# Mutations in a minibinder against a bacterial histidine phosphatase family protein

The target was a bacterial histidine phosphatase family protein.

Target sequence: MTKLYLVRHGQDAGHSHENNDPGLSELGHQQAAEMAATLAPLGPLSVIVSPLCRTRETAQPLETAWNVAGDVVPAIREIPSPSNELDQRRQWLRRTMAGTWNDIAQTEPWLLPWRQALLDTLLGAQQDTVVVSHFVAINVAVGSAQNDGRLTLFRPNNCSITIMETDGTNLSLLELGEALETEVG

Starting minibinder: SNMTYREEAEQLYDEHEGEFEQRKKNEAKYLKDNLGKSDEEVKEILKDFREWVVDMFEDVLGSN

Folding the sequences together gives this model.
């Protein structure tokens, strides 16, 4: 059994169409430092991180504490949205986030490779790993473990730590990170 | 002049508030039926429901 510590990135500095990959806010940096202090006694462990600036900055205090460089892994990025026109993205977002992966297979099948690459990455972990990722990505992992096809099951707080484990075939949930209490399973 | 993705997410929620109120009710029912939460516990859990949805929307809008 391999343990996975799924961390949602810290609060970002605010992104927009004109600045779409900002780093962490001051609070985000404080959150990342607190997360690192919580995990530091467990390691050093392997670290994988989503390519976005907010996730890379979230990993930094832990990387420093363990004197390791996290591996940048595109497969653990946030659920992609359709590009293009904002109005279309807003309609898609409203419709899709209330749905299930069964619905997605029918209406947005282009998302299935992303979901599978994310799950394959987690299932393939060969050693205990910290995974610095995003809101919906973490929900996919928990949903897989709980056999719950909804796209969102709970709200992980920034820098919360959701603890899971894998045997290479299945994911199991050990502990949800700090969040609103929502359905698990 | 340009809205942040946070502001876009807030606008999207507020323009469809009736729909999100129904989703909140569905969540409340799940918490009571499946997790055995009391009415007071459900109120505390869901006091931040708007922030939950807006926070998730912001993350996704910025994931191009």
């Amino acid at each position: 059994m391999t343990k996975l510590y799924l961390v949602r990135h810290g609060q970002d500095a605010g992104h927009s169409h004109e600045n779409n990959d900002p780093g962490l806010s001051e609070l985000g940096h404080q959150q990342a430092a607190e997360m690192a202090a919580t995990l530091a006694p467990l390691g050093p462990l392997s670290v994988i991180v989503s390519p976005l600036c907010r996730t890379r900055e979230t990993a930094q205090p832990l990387e420093t504490a363990w004197n390791v460089a996290g591996d940048v892994v595109p497969a653990i990025r946030e659920i992609p949205s359709p590009s293009n026109e904002l109005d279309q993205r807003r309609q898609w977002l409203r419709r899709t986030m209330a749905g299930t992966w069964n619905d997605i297979a029918q209406t947005e099948p282009w998302l299935l490779p992303w979901r599978q690459a994310l799950l394959d990455t987690l299932l393939g972990a060969q050693q205990d790993t910290v995974v610095v990722s995003h809101f919906v990505a973490i929900n996919v992992a928990v949903g897989s473990a709980q056999n719950d096809g909804r796209l969102t099951l709970f709200r992980p707080n920034n820098c919360s730590i959701t603890i899971m484990e894998t045997d290479g075939t299945n994911l199991s949930l050990l502990e949800l990170g700090e969040a609103l209490e929502t359905e698990v399973g | 002049s340009n809205m942040t993705y946070r502001e876009e997410a807030e606008q999207l929620y507020d323009e469809h508030e009736g729909e999100f109120e129904q989703r909140k009710k569905n969540e409340a029912k799940y918490l009571k039926d499946n997790l055995g939460k009391s009415d007071e516990e459900v109120k505390e859990i869901l006091k931040d429901f708007r922030e939950w949805v807006v926070d998730m929307f912001e993350d996704v809008l910025g994931s191009n």

No binding measurements were used here; every structure and outcome was a computed prediction.

## 1. L35Y, K37N and D59V

In the starting binder, Leu35 grazed target Glu183 and Val184, and Lys37 had no lasting contact. Asp59, in helix 2, formed a salt bridge with target Arg8 and a hydrogen bond with His9. Predicted affinity fell sharply, so the start remained the working design. No reliable complex emerged. Losing the carboxylate at position 59 was the likeliest cause, though that mutation was not isolated.

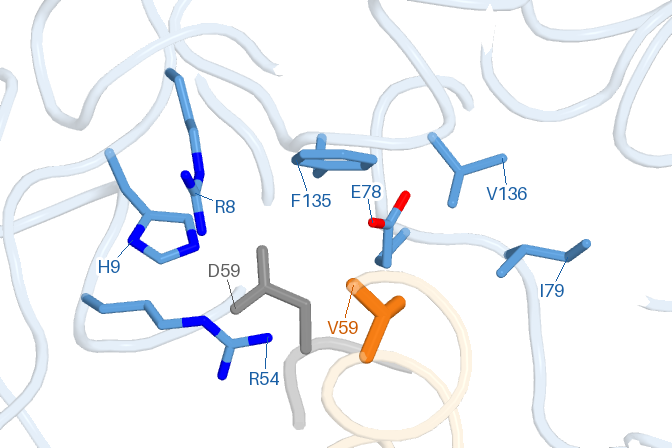
D59V near target Arg8, His9 and Phe135, with the old side chain gray, the new one orange and target residues blue. The close-ups each come from a single predicted structure, whose polar contacts are dashed; only those that persist from model to model count as bonds in the text.

## 2. E15K, E27D, M56E and S63P

Binder Glu15 paired with target Arg90, and Glu27 brushed target Arg150. Met56 lay against target Met97, Phe135 and Thr152, while Ser63 hydrogen-bonded to the backbone of target Ile79. The mutant ranked far lower and could not be placed with confidence. Repulsion from Arg90, a charge in a largely nonpolar pocket and a stiffened tail could each have contributed.

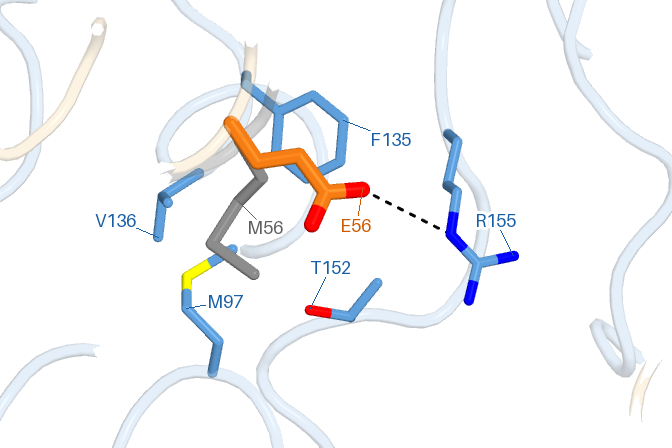
M56E beside target Met97, Phe135, Val136 and Thr152.

## 3. Y5L, Q11E, E51Q and W52Y

Binder Tyr5 rested on the target's His15–His17 loop, and Gln11 hydrogen-bonded to target Arg90. Glu51 just reached target Arg155, while Trp52 covered target Phe135 and Leu153–Arg155. These mutations were expected to reduce affinity greatly. Leu5 retained only His15, Glu11 lost the hydrogen bond, and Gln51 and Tyr52 both leaned on Arg155. Binder Asp55 also lost its salt bridge to target Arg8. Reduced packing at two separate patches may explain part of the decline.

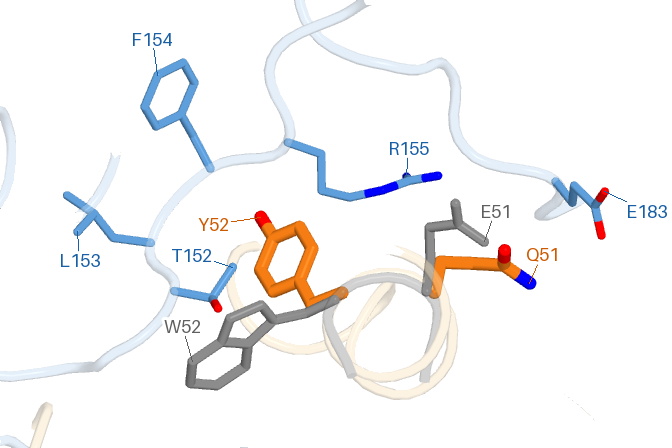
W52Y and E51Q near target Thr152–Arg155, with the old binder overlaid on the new pose.

## 4. Y5F and M56Q

Binder Tyr5 shared a backbone hydrogen bond with target His15, and Met56 occupied the target's Met97, Phe135 and Thr152 pocket. Predicted affinity was lower. Phe5 kept the loop packing without that bond, and Gln56 touched only target Phe135 and Val136. Salt bridges from binder Glu8 to target Arg90 and binder Asp59 to target Arg8 disappeared. The glutamine found no hydrogen-bond partner on the target in this model, which probably made it costly to bury.

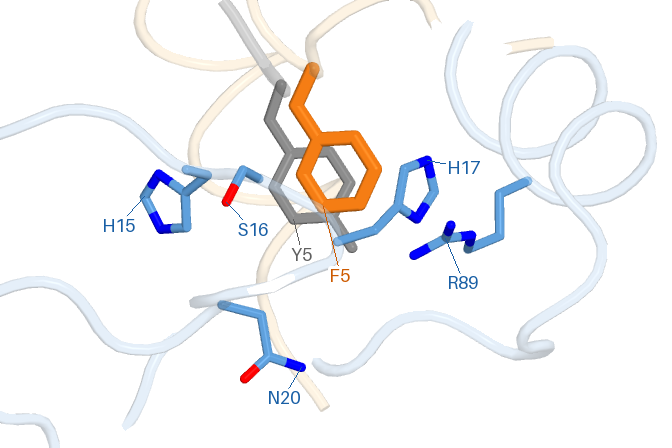
Y5F beside target His15, Ser16 and His17.

## 5. N2L, E27K and F57A

Binder Asn2 and Glu27 made glancing contact with target Glu18 and Arg150, respectively, and Phe57 sat on target Leu93 and Met97. This mutant ranked lower. Leu2 stayed peripheral, Lys27 put a positive charge near Arg150, and Ala57 kept both partners with a much smaller side chain. Charge repulsion and reduced nonpolar burial were both plausible causes.

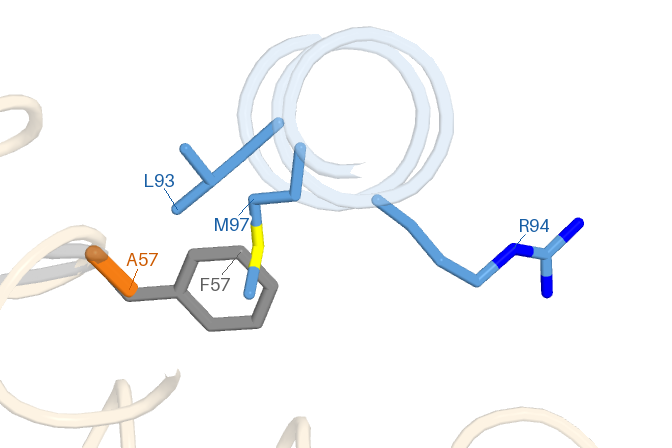
F57A against target Leu93, Arg94 and Met97.

## 6. H16F and F57M

Binder His16 hydrogen-bonded to target Arg94, while Phe57 contacted the neighboring target residues Leu93 and Met97. The pair of mutations was expected to hurt. Both new side chains preserved the packing, but Phe16 could not make the hydrogen bond, and binder Gln11 lost its own to target Arg90. These polar losses may have gone uncompensated in this background.

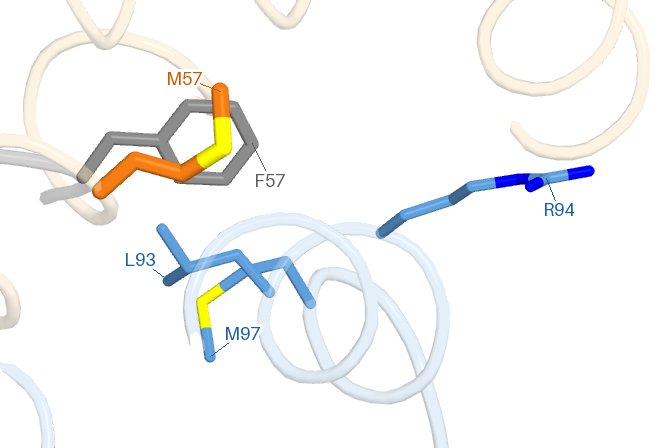
F57M against target Leu93, Arg94 and Met97.

## 7. M3L, W52M and N64R

Binder Met3 skimmed target Ser16, Trp52 spanned target Phe135 and Leu153–Arg155, and Asn64 hydrogen-bonded to target Ser81. Predicted affinity rose, and the mutant became the working design. Leu3 made backbone hydrogen bonds with Ser16, and Met52 settled on target Thr152 and Phe154. Arg64 reached target Asn19, Asn20 and Arg77, while binder Tyr5 added packing on target Gly14 and Pro22. Better anchoring of both chain ends may have helped, although no mutation could be credited alone.

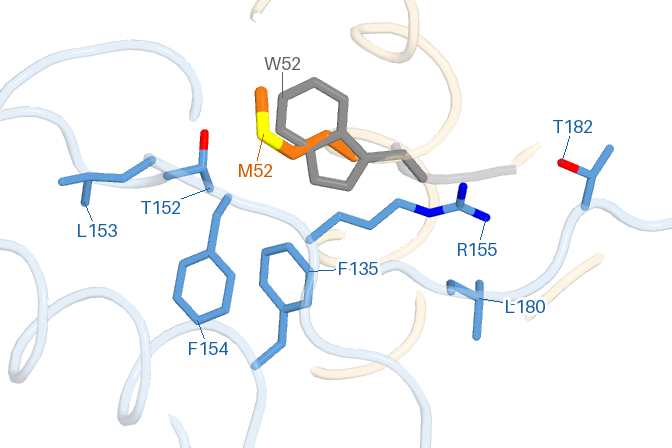
W52M near target Phe135 and Thr152–Arg155.

## 8. H16F, D55A and M56Q

In the new working design, His16 hydrogen-bonded to target Arg94, Asp55 bridged target Arg8 and Arg155, and Met56 filled the pocket around target Phe135. The mutant's predicted affinity was much lower. The binder shifted: Phe16 lay on target Arg90 and Arg94, Ala55 held no stable contact, and Gln56 met only target Met97 and Phe135. Binder Leu3 also lost its bonds to target Ser16. Removing the acid between the two arginines probably contributed.

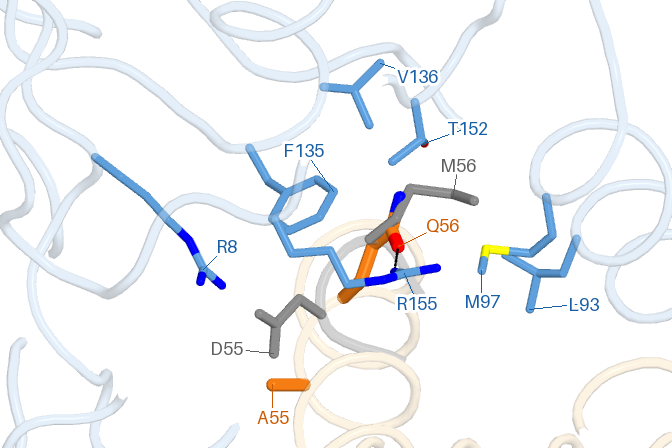
M56Q and D55A near target Arg8, Met97, Phe135 and Arg155.

## 9. E10H, Q11V and E27L

Binder Glu10 had no persistent partner and Gln11 scarcely met target Arg90, but Glu27 now formed a salt bridge with target Arg150. The mutant ranked far below the working design, with no dependable binding mode. Loss of that salt bridge was one possible cause, and valine's weak preference for helices another.

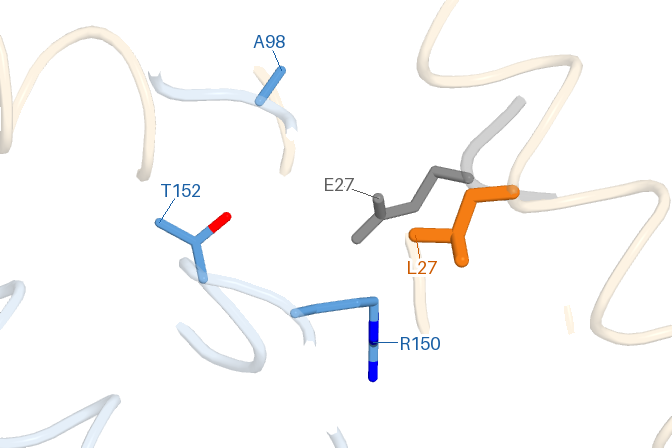
E27L overlaid on the earlier pose, near target Ala98, Arg150 and Thr152.

## 10. E27N and M56Q

Binder Glu27 paired with target Arg150, and Met56 contacted target Met97, Phe135, Val136 and Thr152. Together the mutations were expected to enhance affinity, and both were carried forward. Asn27 hydrogen-bonded to target Arg150 and the Ala98 backbone. Gln56 kept the pocket contacts and added hydrogen bonds to target Thr152 and the backbones of Ala98 and Leu151. Unlike in mutants 4 and 8, the glutamine had polar partners, which plausibly repaid the cost of burial.

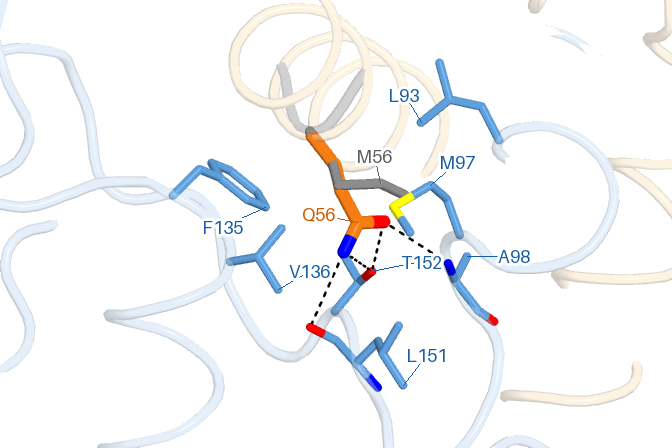
M56Q among target Met97, Ala98, Phe135, Leu151 and Thr152.

## 11. N2S and Q56M

Binder Asn2 lightly touched target His15 and His17, while Gln56 held its new hydrogen-bond network. Predicted affinity fell. Ser2 made no lasting contact, and Met56 packed in the pocket without the hydrogen bonds. This supported a role for the glutamine network, although binder Ser1 also lost a backbone bond to target His17.

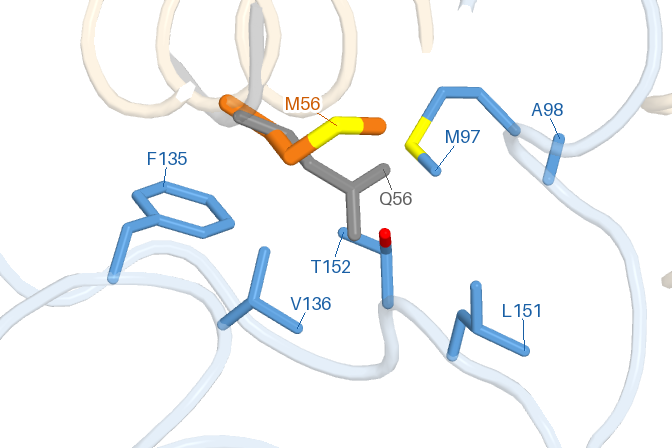
Q56M among target Met97, Ala98, Phe135, Leu151 and Thr152.

## 12. Y5F, H16F, F57M and E58S

Binder Tyr5 lay on target Gly14–Ser16 and Pro22, His16 bonded to target Arg94, and Phe57 covered target Leu93 and Met97. Glu58 sat near the like charge of target Asp12. The mutant ranked higher and became the working design. Phe5 extended its packing to Asp12, Phe16 and Met57 kept their packing partners, and Ser58 made no steady contact. Because the other three mutations had appeared in lower-ranked mutants, relief of repulsion at position 58 was an attractive explanation, but the background had changed too.

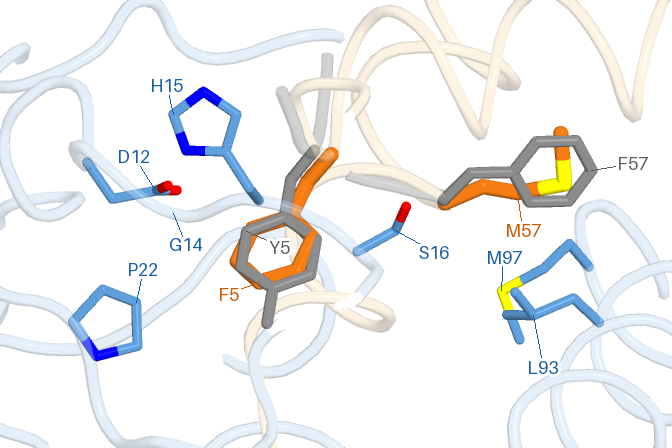
Y5F and F57M with target Asp12, His15, Pro22, Leu93 and Met97.

## 13. F5Y, E51D, M57L and R64N

Binder Phe5 nestled in the target's His15 loop, and Glu51 formed a salt bridge with target Arg155. Met57 touched target Leu93 and Met97, and Arg64 reached target Asn20 and Arg77. The combination was expected to reduce affinity. Tyr5 lacked packing on target Gly14 and Ser16, Asp51 lost the salt bridge, Leu57 kept both partners, and Asn64 moved to target Arg89. Poorer loop packing and aspartate's shorter reach were possible reasons.

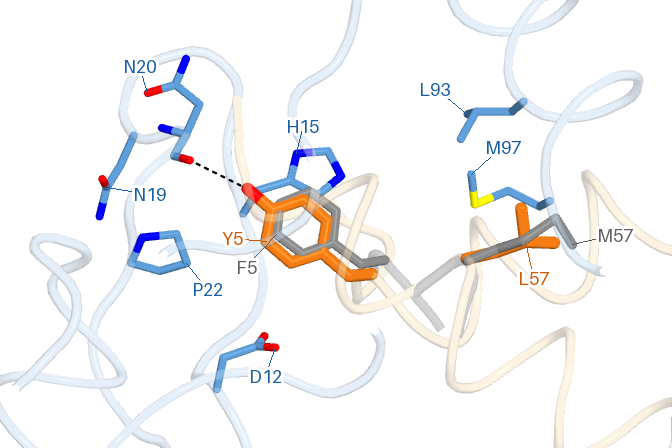
F5Y and M57L with target Asp12, His15, Pro22, Leu93 and Met97.

## 14. L12P and L35S

In binder helix 1, Leu12 lay against target Arg90 and Leu93, and Leu35 against target Asp148. Predicted affinity fell steeply, and the binder's placement was uncertain. Proline probably disrupted the helix, and both mutations removed nonpolar surface.

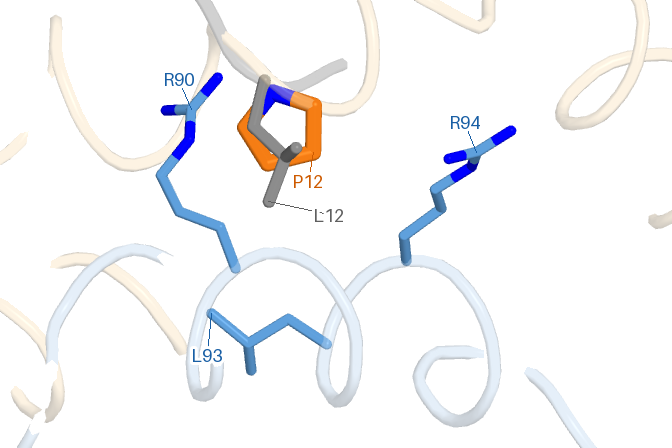
L12P overlaid on the earlier pose, near target Arg90, Leu93 and Arg94.

## 15. N2Y, L61D and G62E

Binder Asn2 contacted target His15 and Glu18. At the end of helix 2, Leu61 touched target Leu93, and the backbones of Leu61 and Gly62 bonded to target Arg89 and Arg54, respectively. These changes were expected to hurt badly, and no trustworthy complex was obtained. Despite the nearby arginines, the acids may have spoiled a helix end that relied on leucine packing and glycine flexibility.

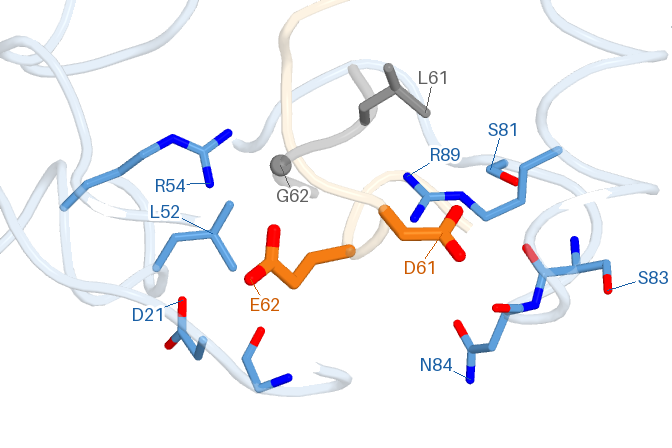
G62E and L61D overlaid on the earlier pose, near target Arg54 and Arg89.

## 16. L3F, F20Y, Y30P and F49K

Binder Leu3 shared a backbone bond with target Ser16, while Phe20 and Phe49 touched target Arg94 and Ala98, respectively. Tyr30 rested on target Thr100, Gly149 and Arg150. The mutant ranked much lower, and its contacts could not be assigned. A proline in helix 1 and a charge replacing a nonpolar residue in helix 2 may have destabilized the fold.

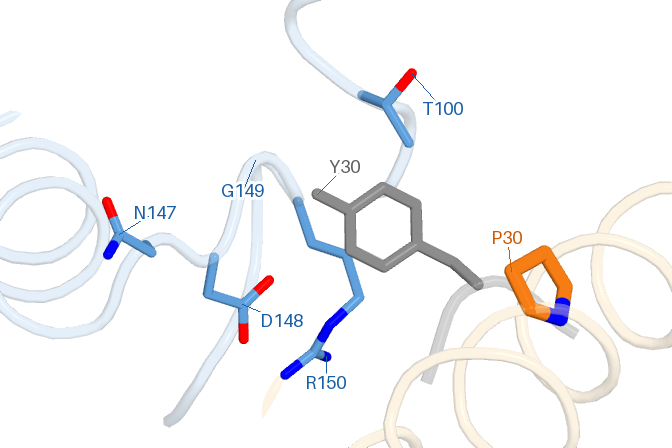
Y30P overlaid on the earlier pose, near target Thr100, Gly149 and Arg150.

## 17. F5S, E51L and D59Y

Binder Phe5 covered the target's His15 loop, Glu51 paired with target Arg155, and Asp59 engaged target Arg8 and His9. Predicted affinity was far lower. Ser5 let go of the loop, and neighboring binder residues lost contacts too. Leu51 and Tyr59 still touched their arginines but could not form salt bridges. As in mutant 1, the result suggested a need for Asp59 without isolating it.

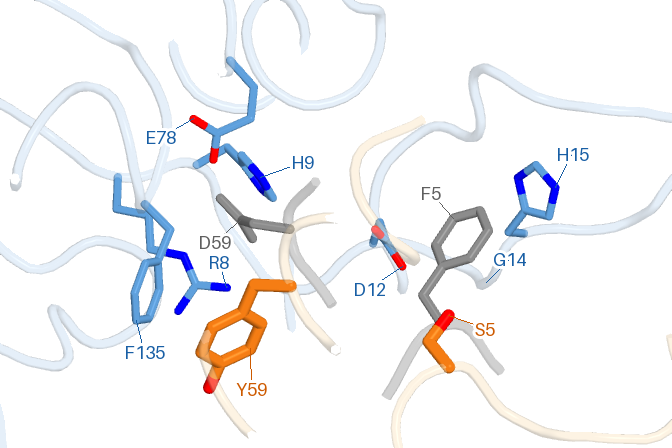
D59Y and F5S near target Arg8, His9, His15 and Phe135.

## The final design and what the target wants

Mutant 12 was the best design, ranking far higher than the start with a confidently modelled interface. It carried M3L, Y5F, H16F, E27N, W52M, M56Q, F57M, E58S and N64R.

Final sequence: SNLTFREEAEQLYDEFEGEFEQRKKNNAKYLKDNLGKSDEEVKEILKDFREMVVDQMSDVLGSR

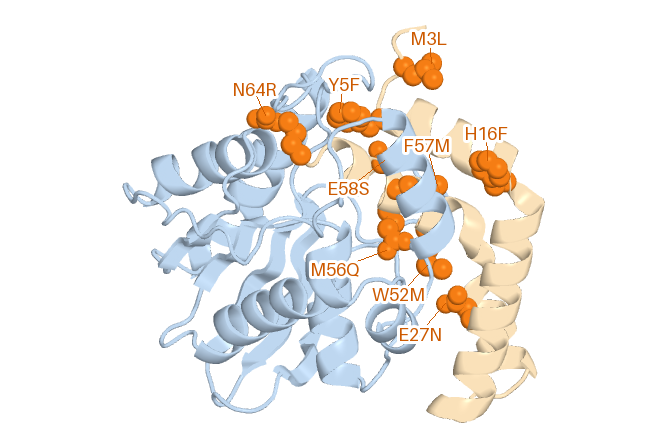
The final complex, with the target pale blue, the binder pale orange and side chains that differ from the start as orange spheres.

Since mutations always came in groups, preferences at single positions remained inferences. The predictions favored binder acids facing target arginines: Asp59 at Arg8, Asp55 between Arg8 and Arg155, Glu51 at Arg155, and Glu8, Glu15 and Glu19 along Arg90 and Arg94. They favored Gln56 in the target's Met97 and Phe135 pocket when it could hydrogen-bond there, as it did alongside binder Asn27.

For packing, the favored binder placed Phe5 on the target's His15 loop, Leu12, Met57 and Leu61 around target Leu93, Met52 on target Phe154, and Tyr30 against target Gly149 and Arg150. Both chain ends added backbone hydrogen bonds.

The predictions disfavored mutants that removed the acids at binder positions 55 or 59, shrank the side chains at 5 or 57, put charges at 49, 56 or 61, or placed proline within helix 1. They also argued against like charges facing target Asp12, Arg90 or Arg150.